# An antibody against the helical face of a RelE/ParE toxin

A phenylalanine sits among the glutamates of a helix in this target, a bacterial type II toxin-antitoxin system RelE/ParE family toxin. With nearby leucines, it forms a nonpolar patch beside an acidic stripe. The binder is an antibody Fv, with each chain numbered sequentially. All structures and outcomes here are computational estimates based on predicted interfaces, and none has been measured.

Target sequence: MSGEQARYFPAAGLELEEAFEWYLERSLKAAEEFLLEIDRALAVIAAAPRIWPQFEAGTRRFVLRQFPYSIIFREADSAIEVVAVAHHKRRPRYWYHRLKS

Starting design: VH: EVQLLESGGGLVQPGGSLRLSCAASGFIVRYSRMSWVRQAPGKGLEWVSSISSGLGNTYYADSVKGRFTISRDNSKNTLYLQMNSLRAEDTAVYYCARETRKRIGEPSDSVVWGQGTTVTVSS VL: QAVLTQPASLSASPGASASLTCTLRSGISVGSYGIYWYQQKPGSPPQYLLRYLSDSDKQQGSGVPSRFSGSKDASANAGILLISGLQSEDEADYYCMIILNRILVFGGGTKLTVL

Computed backbone of the complex, before any changes:
């Protein structure tokens, strides 16, 4: 899925970019593992998007194994839309306003 | 040693296309924010386009949106700028630039420049 | 309105100091951004001089003499490049830059003449 055609909400793309850069400033190895885990997660999601638990506001959530982030996504027009790359310490539902367009 | 080498410039007619390359060494392009910056003859510096580290989000100046495409080939550690529908005002020296955030044990944030490649758009 | 404004030219004598300013547009606080400075001599690409965010977060470019230093004037909303002990080789164009919303934004440049 990385390099694949998953679509990111603008804010979600920025969240991923910020998270990757945060790890990169501290450990090259951790940054590489984070990006690989995101890539693997999106590939798994794309293969079977509906097996993941329904979450809130018509979305589903994929919880990363090694990092305190979740991918909040929905299926739209035969593609995966990433609504948020949410750090687990963020306020619940902080991304809801993104869905009002 | 960080090095950036631009190539692919030349003379082209208005409406034509050119692809610029920036071969990078001493760092991994995917892990850096990379930018193209240009300077028209006798003018100042103008940001053209950027590609983010990791995911590769792309950003463009209004003057080039829809005509230029920034990309990278991570296996060749090379940045590209595809320039289509070229206009006389695109005539400039084009520089490749690398930005990286401070890492533990490294200098503060920096932006490193290539030596530039010249694009001339004239009939 | 330009995001970064620099005076077009500045003259100073050898051995004196030059203070080059980079003023941010109203609504963009100089305190929030690292100010990057570049020197460009005719026929050459820009050369990185230094970055200044604060006294505790700054960087001198490799090989750049310590007589080049950065600071900020918060009341003027401006970054400052100070060049002390001016030498004839310091005659060049000087550009400031900030990274704003993930893009590079340049000032118009100042031509420094050393007479």
């Amino acid at each position: 899925m990385s390099g694949e055609q998953a679509r990111y909400f603008p804010a979600a793309g920025l969240e991923l970019e910020e998270a990757f850069e945060w790890y990169l400033e501290r450990s090259l190895k951790a940054a590489e593992e984070f990006l690989l885990e995101i890539d693997r997660a999106l590939a798994v999601i794309a293969a079977a998007p509906r097996i993941w638990p329904q979450f809130e506001a018509g979305t589903r959530r994929f919880v990363l194994r090694q990092f305190p982030y979740s991918i909040i996504f929905r299926e739209a027009d035969s593609a995966i839309e990433v609504v948020a790359v949410a750090h687990h310490k963020r306020r619940p539902r902080y991304w809801y306003h993104r869905l009002k367009s | 040693e960080v090095q950036l080498l631009e190539s692919g410039g030349g003379l082209v007619q208005p409406g034509g296309s050119l692809r610029l390359s920036c071969a990078a060494s001493g760092f991994i392009v995917r892990y850096s924010r990379m930018s193209w910056v240009r300077q028209a003859p006798g003018k100042g510096l103008e940001w053209v386009s950027s590609i983010s580290s990791g995911l590769g989000n792309t950003y463009y100046a209004d003057s080039v949106k829809g005509r230029f495409t920034i990309s990278r080939d991570n296996s060749k550690n090379t940045l590209y700028l595809q320039m289509n529908s070229l206009r006389a005002e695109d005539t400039a020296v084009y520089y490749c630039a690398r930005e990286t955030r401070k890492r533990i044990g490294e200098p503060s944030d920096s932006v490193v420049w290539g030596q530039g490649t010249t694009v001339t758009v004239s009939s | 309105q330009a995001v970064l404004t620099q005076p077009a030219s500045l003259s100073a004598s050898p051995g004196a100091s030059a203070s080059l300013t980079c003023t941010l547009r109203s609504g963009i606080s100089v305190g929030s951004y690292g100010i990057y400075w570049y020197q460009q001599k005719p026929g050459s690409p820009p050369q990185y001089l230094l970055r200044y965010l604060s006294d505790s977060d700054k960087q001198q470019g490799s090989g750049v003499p310590s007589r080049f230093s950065g600071s900020k004037d918060a009341s003027a909303n401006a970054g400052i490049l100070l060049i002390s002990g001016l030498q004839s080789e310091d005659e060049a164009d000087y550009y400031c830059m900030i990274i704003l919303n993930r893009i590079l934004v340049f000032g118009g440049g100042t031509k420094l003449t050393v007479l």

In the starting model, heavy Y31 and S53 lie against the phenylalanine, target F20. Heavy R33, heavy R101 and light R102 form salt bridges along the stripe of target E17, E18, E21 and E25. Each trial makes a swap in the parent sequence, meaning the best design so far, and is compared with it.

## CDR-H1 and CDR-H2 against the helices

Trial 1, heavy R30L, scores below the parent sequence. The CDR-H1 arginine rests on target L35 and forms a salt bridge with target D39, while the leucine variant cannot be placed reliably. Leucine has neither the reach nor the charge of arginine, and either loss may contribute.

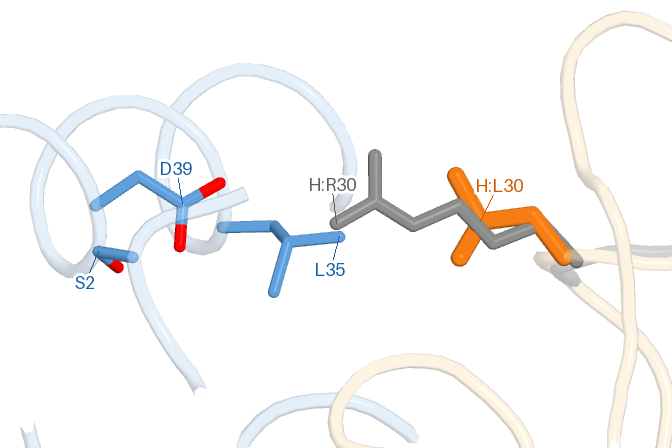
Heavy R30L near target S2, L35 and D39, with the old side chain in gray, the new one in orange and target residues in blue. In every panel, a dashed line is a polar contact in that particular model; some don't hold up in repeat predictions, and the text doesn't count them.

Trial 2 makes heavy S52Y in CDR-H2 and scores about level with the parent sequence. Serine touches target E17, and tyrosine extends that contact to target E21. There appears to be room for a ring along the acidic stripe but little reward for it, so serine stays.

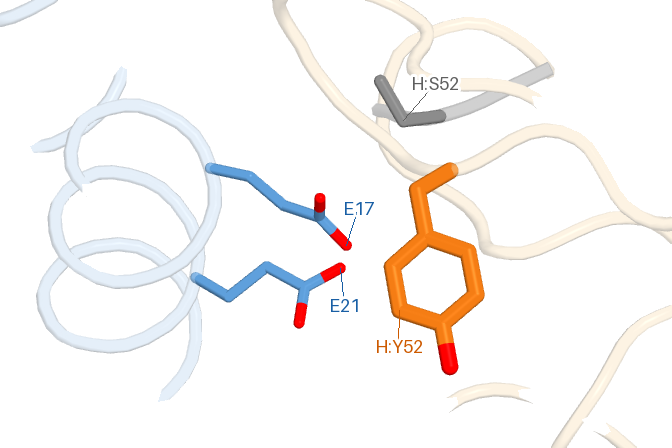
Heavy S52Y beside target E17 and E21.

With heavy Y31R, trial 3 scores far below the parent sequence. This CDR-H1 tyrosine lies across target F20, L24, L28 and E32, whereas the arginine variant has no dependable placement. A flexible, charged side chain is probably a poor substitute for a broad ring on this largely nonpolar surface.

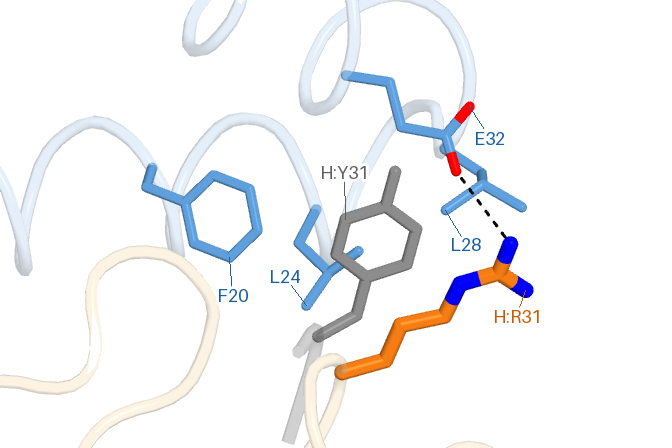
Heavy Y31R with target F20, L24, L28 and E32.

## The edge of CDR-H3

Heavy D109Y, in trial 4, leaves the score essentially unchanged and is not kept. Neither aspartate nor tyrosine makes a lasting contact with the target, which may be why so large a change in chemistry matters so little.

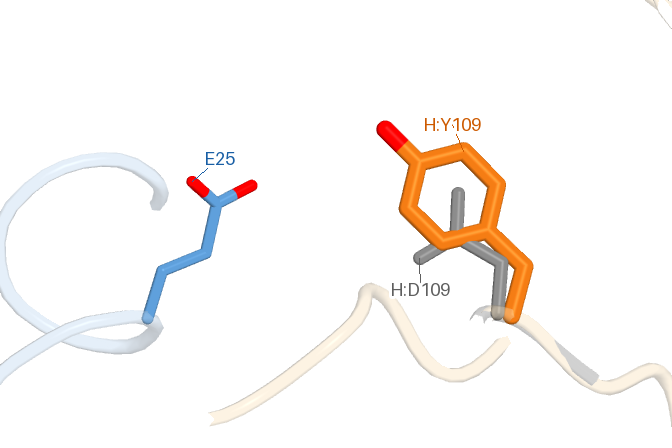
Heavy D109Y shown with target E25.

## Where the acidic stripe meets the nonpolar patch

In trial 5, heavy S52T scores below the parent sequence. Serine lies against target E17, but the model finds no convincing arrangement with threonine. Bulk alone is an unlikely cause, since tyrosine is tolerated here. Threonine branches right next to the backbone, and that shape may suit the loop less well.

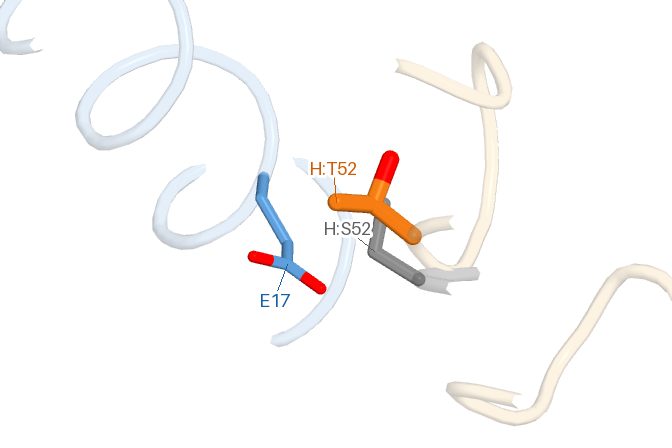
Heavy S52T next to target E17.

Trial 6 brings in heavy Y31N, which scores below the parent sequence, though by less than arginine does. The ring's contacts with target F20, L24, L28 and E32 give way to an uncertain placement. Asparagine can form hydrogen bonds, as tyrosine can, but is probably too small and polar to cover the patch.

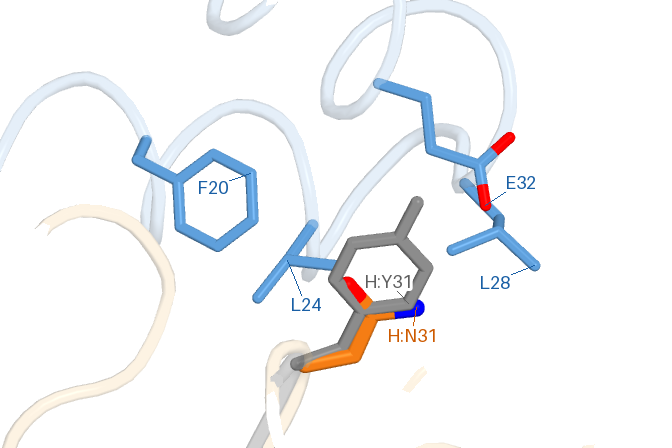
Heavy Y31N with target F20, L24, L28 and E32.

Heavy R30G puts trial 7 far below the parent sequence. Glycine has no side chain to meet target L35 or D39, and the variant's position is poorly defined. It also frees the backbone, so a looser CDR-H1 could explain why it costs more than leucine.

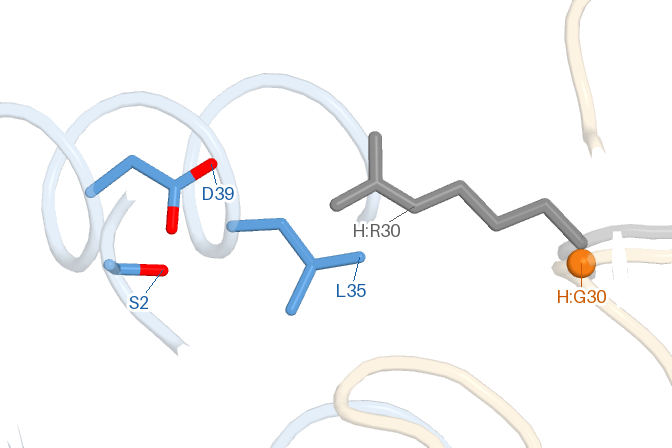
Heavy R30G near target S2, L35 and D39.

Trial 8, heavy G54E in CDR-H2, scores far below the parent sequence. Glycine only grazes target F20 and L35, and no trustworthy arrangement emerges for glutamate. The swap would bring a negative charge up to nonpolar side chains on an already acidic face, a likely mismatch in both respects.

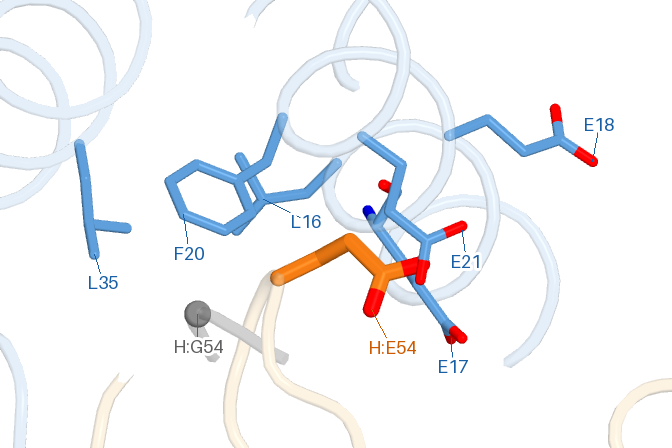
Heavy G54E laid onto the parent sequence's pose, with target L16, E17, E18, F20, E21 and L35.

## CDR-H3 over the glutamates

In trial 9, heavy R101H scores on a par with the parent sequence. Arginine forms salt bridges with target E21 and E25. Histidine, shorter and mostly neutral, leans on target L24 instead, and a hydrogen bond appears elsewhere between heavy N74 and target E4. The new contacts may offset the lost ones. The starting design remains the parent sequence.

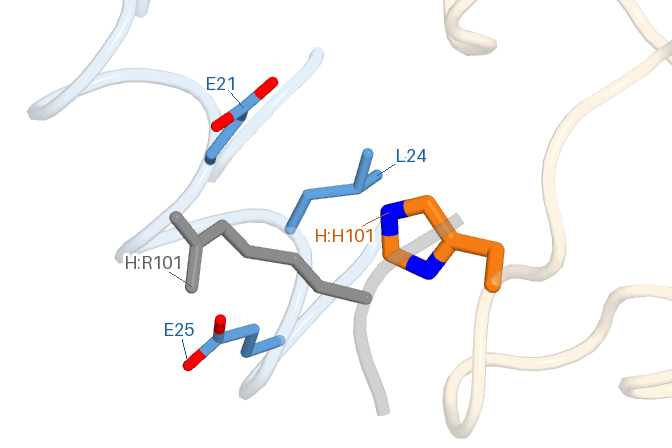
Heavy R101H among target E21, L24 and E25.

## The heavy loops around target E17, F20 and L35

Trial 10, heavy G54I, scores far above the parent sequence and takes its place. Where glycine merely brushes target F20 and L35, isoleucine packs against both. Burying these nonpolar surfaces is the likely gain, and that reading also fits the poor result with glutamate.

The antibody shifts on the target as well. Heavy S52 trades its packing on target E17 for a hydrogen bond, and heavy L55 comes to rest on that same glutamate. Heavy R30 gives up its packing on target L35 and its salt bridge with target D39. Even a single swap can redistribute contacts across neighboring loops.

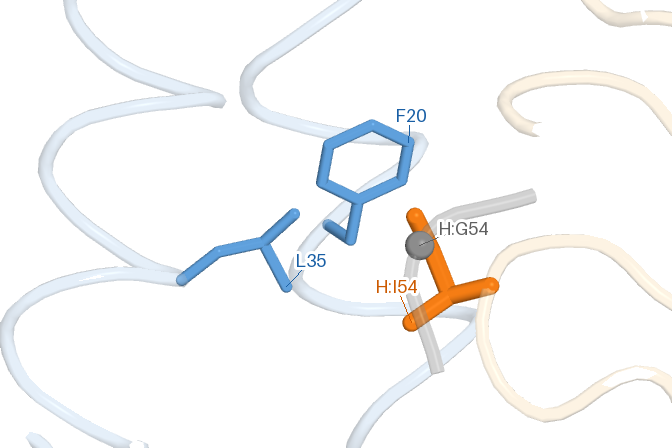
Heavy G54I with target F20 and L35.

Trial 11 makes heavy R30G in this new background and scores far below the parent sequence. Arginine now only skims target L35, and glycine holds no steady contact. The complex shifts: the heavy L55 backbone gains a hydrogen bond to target E17, heavy I104 meets target W22, and heavy R33 stops packing on target E21. The arginine's slight direct contact does not explain so large a drop. An effect on loop shape or docking angle would fit the losses in both backgrounds.

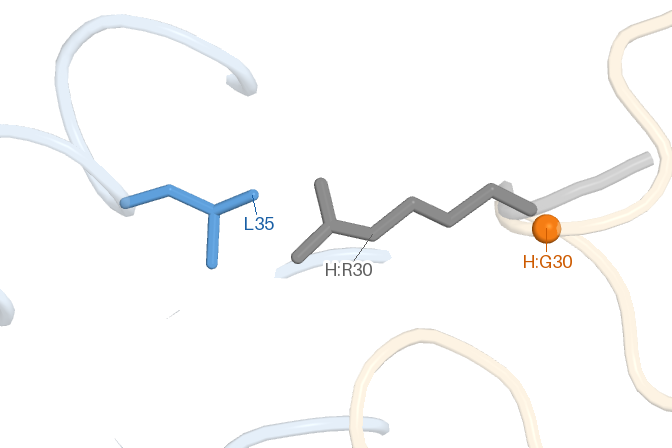
Heavy R30G beside target L35.

With heavy N57T, trial 12 scores above the parent sequence, and the swap is carried forward alongside heavy G54I. This CDR-H2 asparagine forms hydrogen bonds with target G13 and E17 in the starting design, but by now has only a glancing contact with target E17. Threonine has the same, so the contacts leave the gain unexplained.

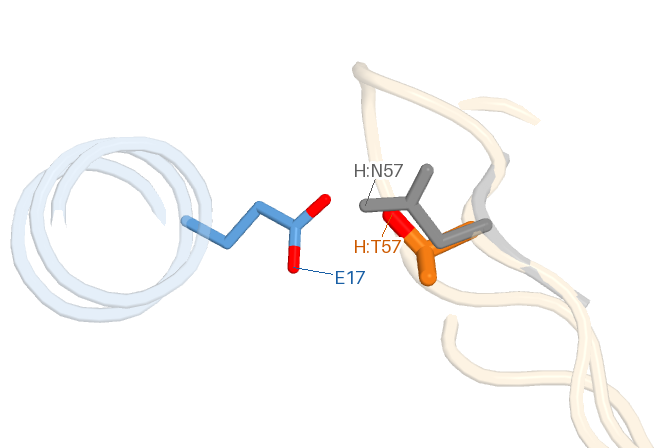
Heavy N57T near target E17.

Heavy Y31I, in trial 13, scores far below the parent sequence. Tyrosine covers target F20, L24, L28 and E32, and here also forms a hydrogen bond with that glutamate. Isoleucine keeps only target F20 and L24. Taken with the arginine and asparagine results, this suggests that nonpolar character is not enough, and that the position needs the reach and flat face of the ring, perhaps with its hydroxyl.

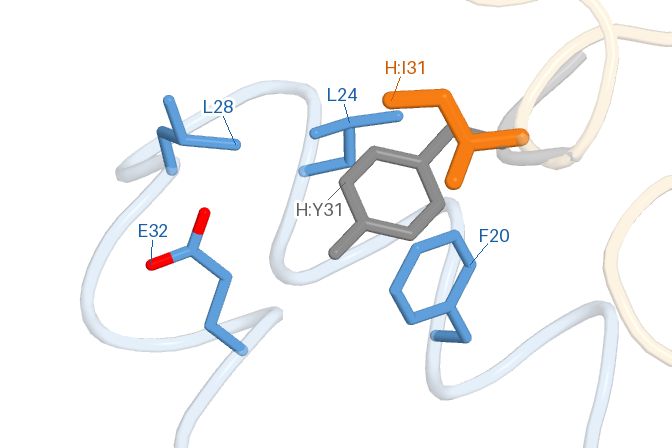
Heavy Y31I with target F20, L24, L28 and E32.

Trial 14 makes heavy I54V and scores about even with the parent sequence. Valine is a carbon shorter but still lies against target F20 and L35, so the extra carbon seems dispensable. Isoleucine is retained.

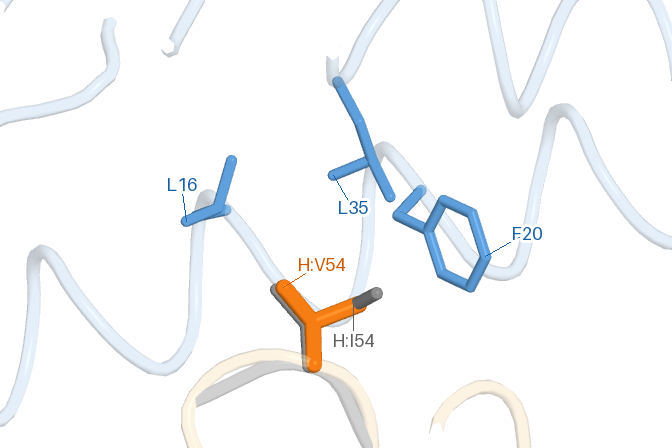
Heavy I54V beside target L16, F20 and L35.

In trial 15, heavy I54P scores much the same as the parent sequence and is not adopted. Proline keeps the contacts with target F20 and L35 and adds target L16 and E17, while neighboring heavy S53 loses its hydrogen bond to target E21. These changes may cancel. Isoleucine, valine and proline all supply a compact nonpolar surface, which appears to matter more than its exact shape.

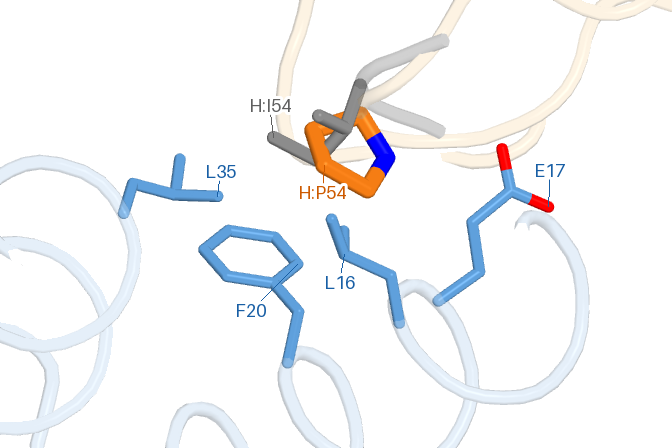
Heavy I54P among target L16, E17, F20 and L35.

## The interface as a whole

The best design is heavy G54I+N57T. It scores far above the starting design, and its interface is predicted with confidence.

Final design: VH: EVQLLESGGGLVQPGGSLRLSCAASGFIVRYSRMSWVRQAPGKGLEWVSSISSILGTTYYADSVKGRFTISRDNSKNTLYLQMNSLRAEDTAVYYCARETRKRIGEPSDSVVWGQGTTVTVSS VL: QAVLTQPASLSASPGASASLTCTLRSGISVGSYGIYWYQQKPGSPPQYLLRYLSDSDKQQGSGVPSRFSGSKDASANAGILLISGLQSEDEADYYCMIILNRILVFGGGTKLTVL

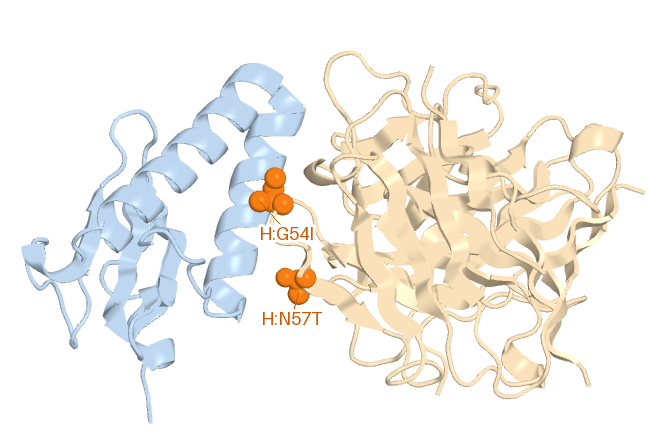
The whole final complex, with the target in pale blue, the binder in pale orange and the side chains of heavy G54I+N57T as orange spheres.

The predictions favor a binder that covers target F20 from two loops. At heavy 31 they prefer tyrosine, whose ring also spans target L24 and L28 and which hydrogen bonds to target E32. At heavy 54 they prefer a compact nonpolar side chain against target F20 and L35, with isoleucine, valine and proline serving about equally. Heavy L55, R103 and I104 extend the modelled packing, though no trial tests them.

Along the acidic stripe, the final model uses hydroxyls and positive charges. Heavy S52 and S53 hydrogen bond to target E17 and E21, respectively. Heavy R33 pairs with target E21, heavy R101 with target E21 and E25, and light R102 with target E18, although histidine does about as well at heavy 101. The predictions also favor arginine at heavy 30 and threonine at heavy 57, for reasons their direct contacts do not reveal.

The changes to avoid, for predicted binding, are glutamate or a return to glycine at heavy 54, arginine, asparagine or isoleucine at heavy 31, threonine at heavy 52, and leucine or especially glycine at heavy 30.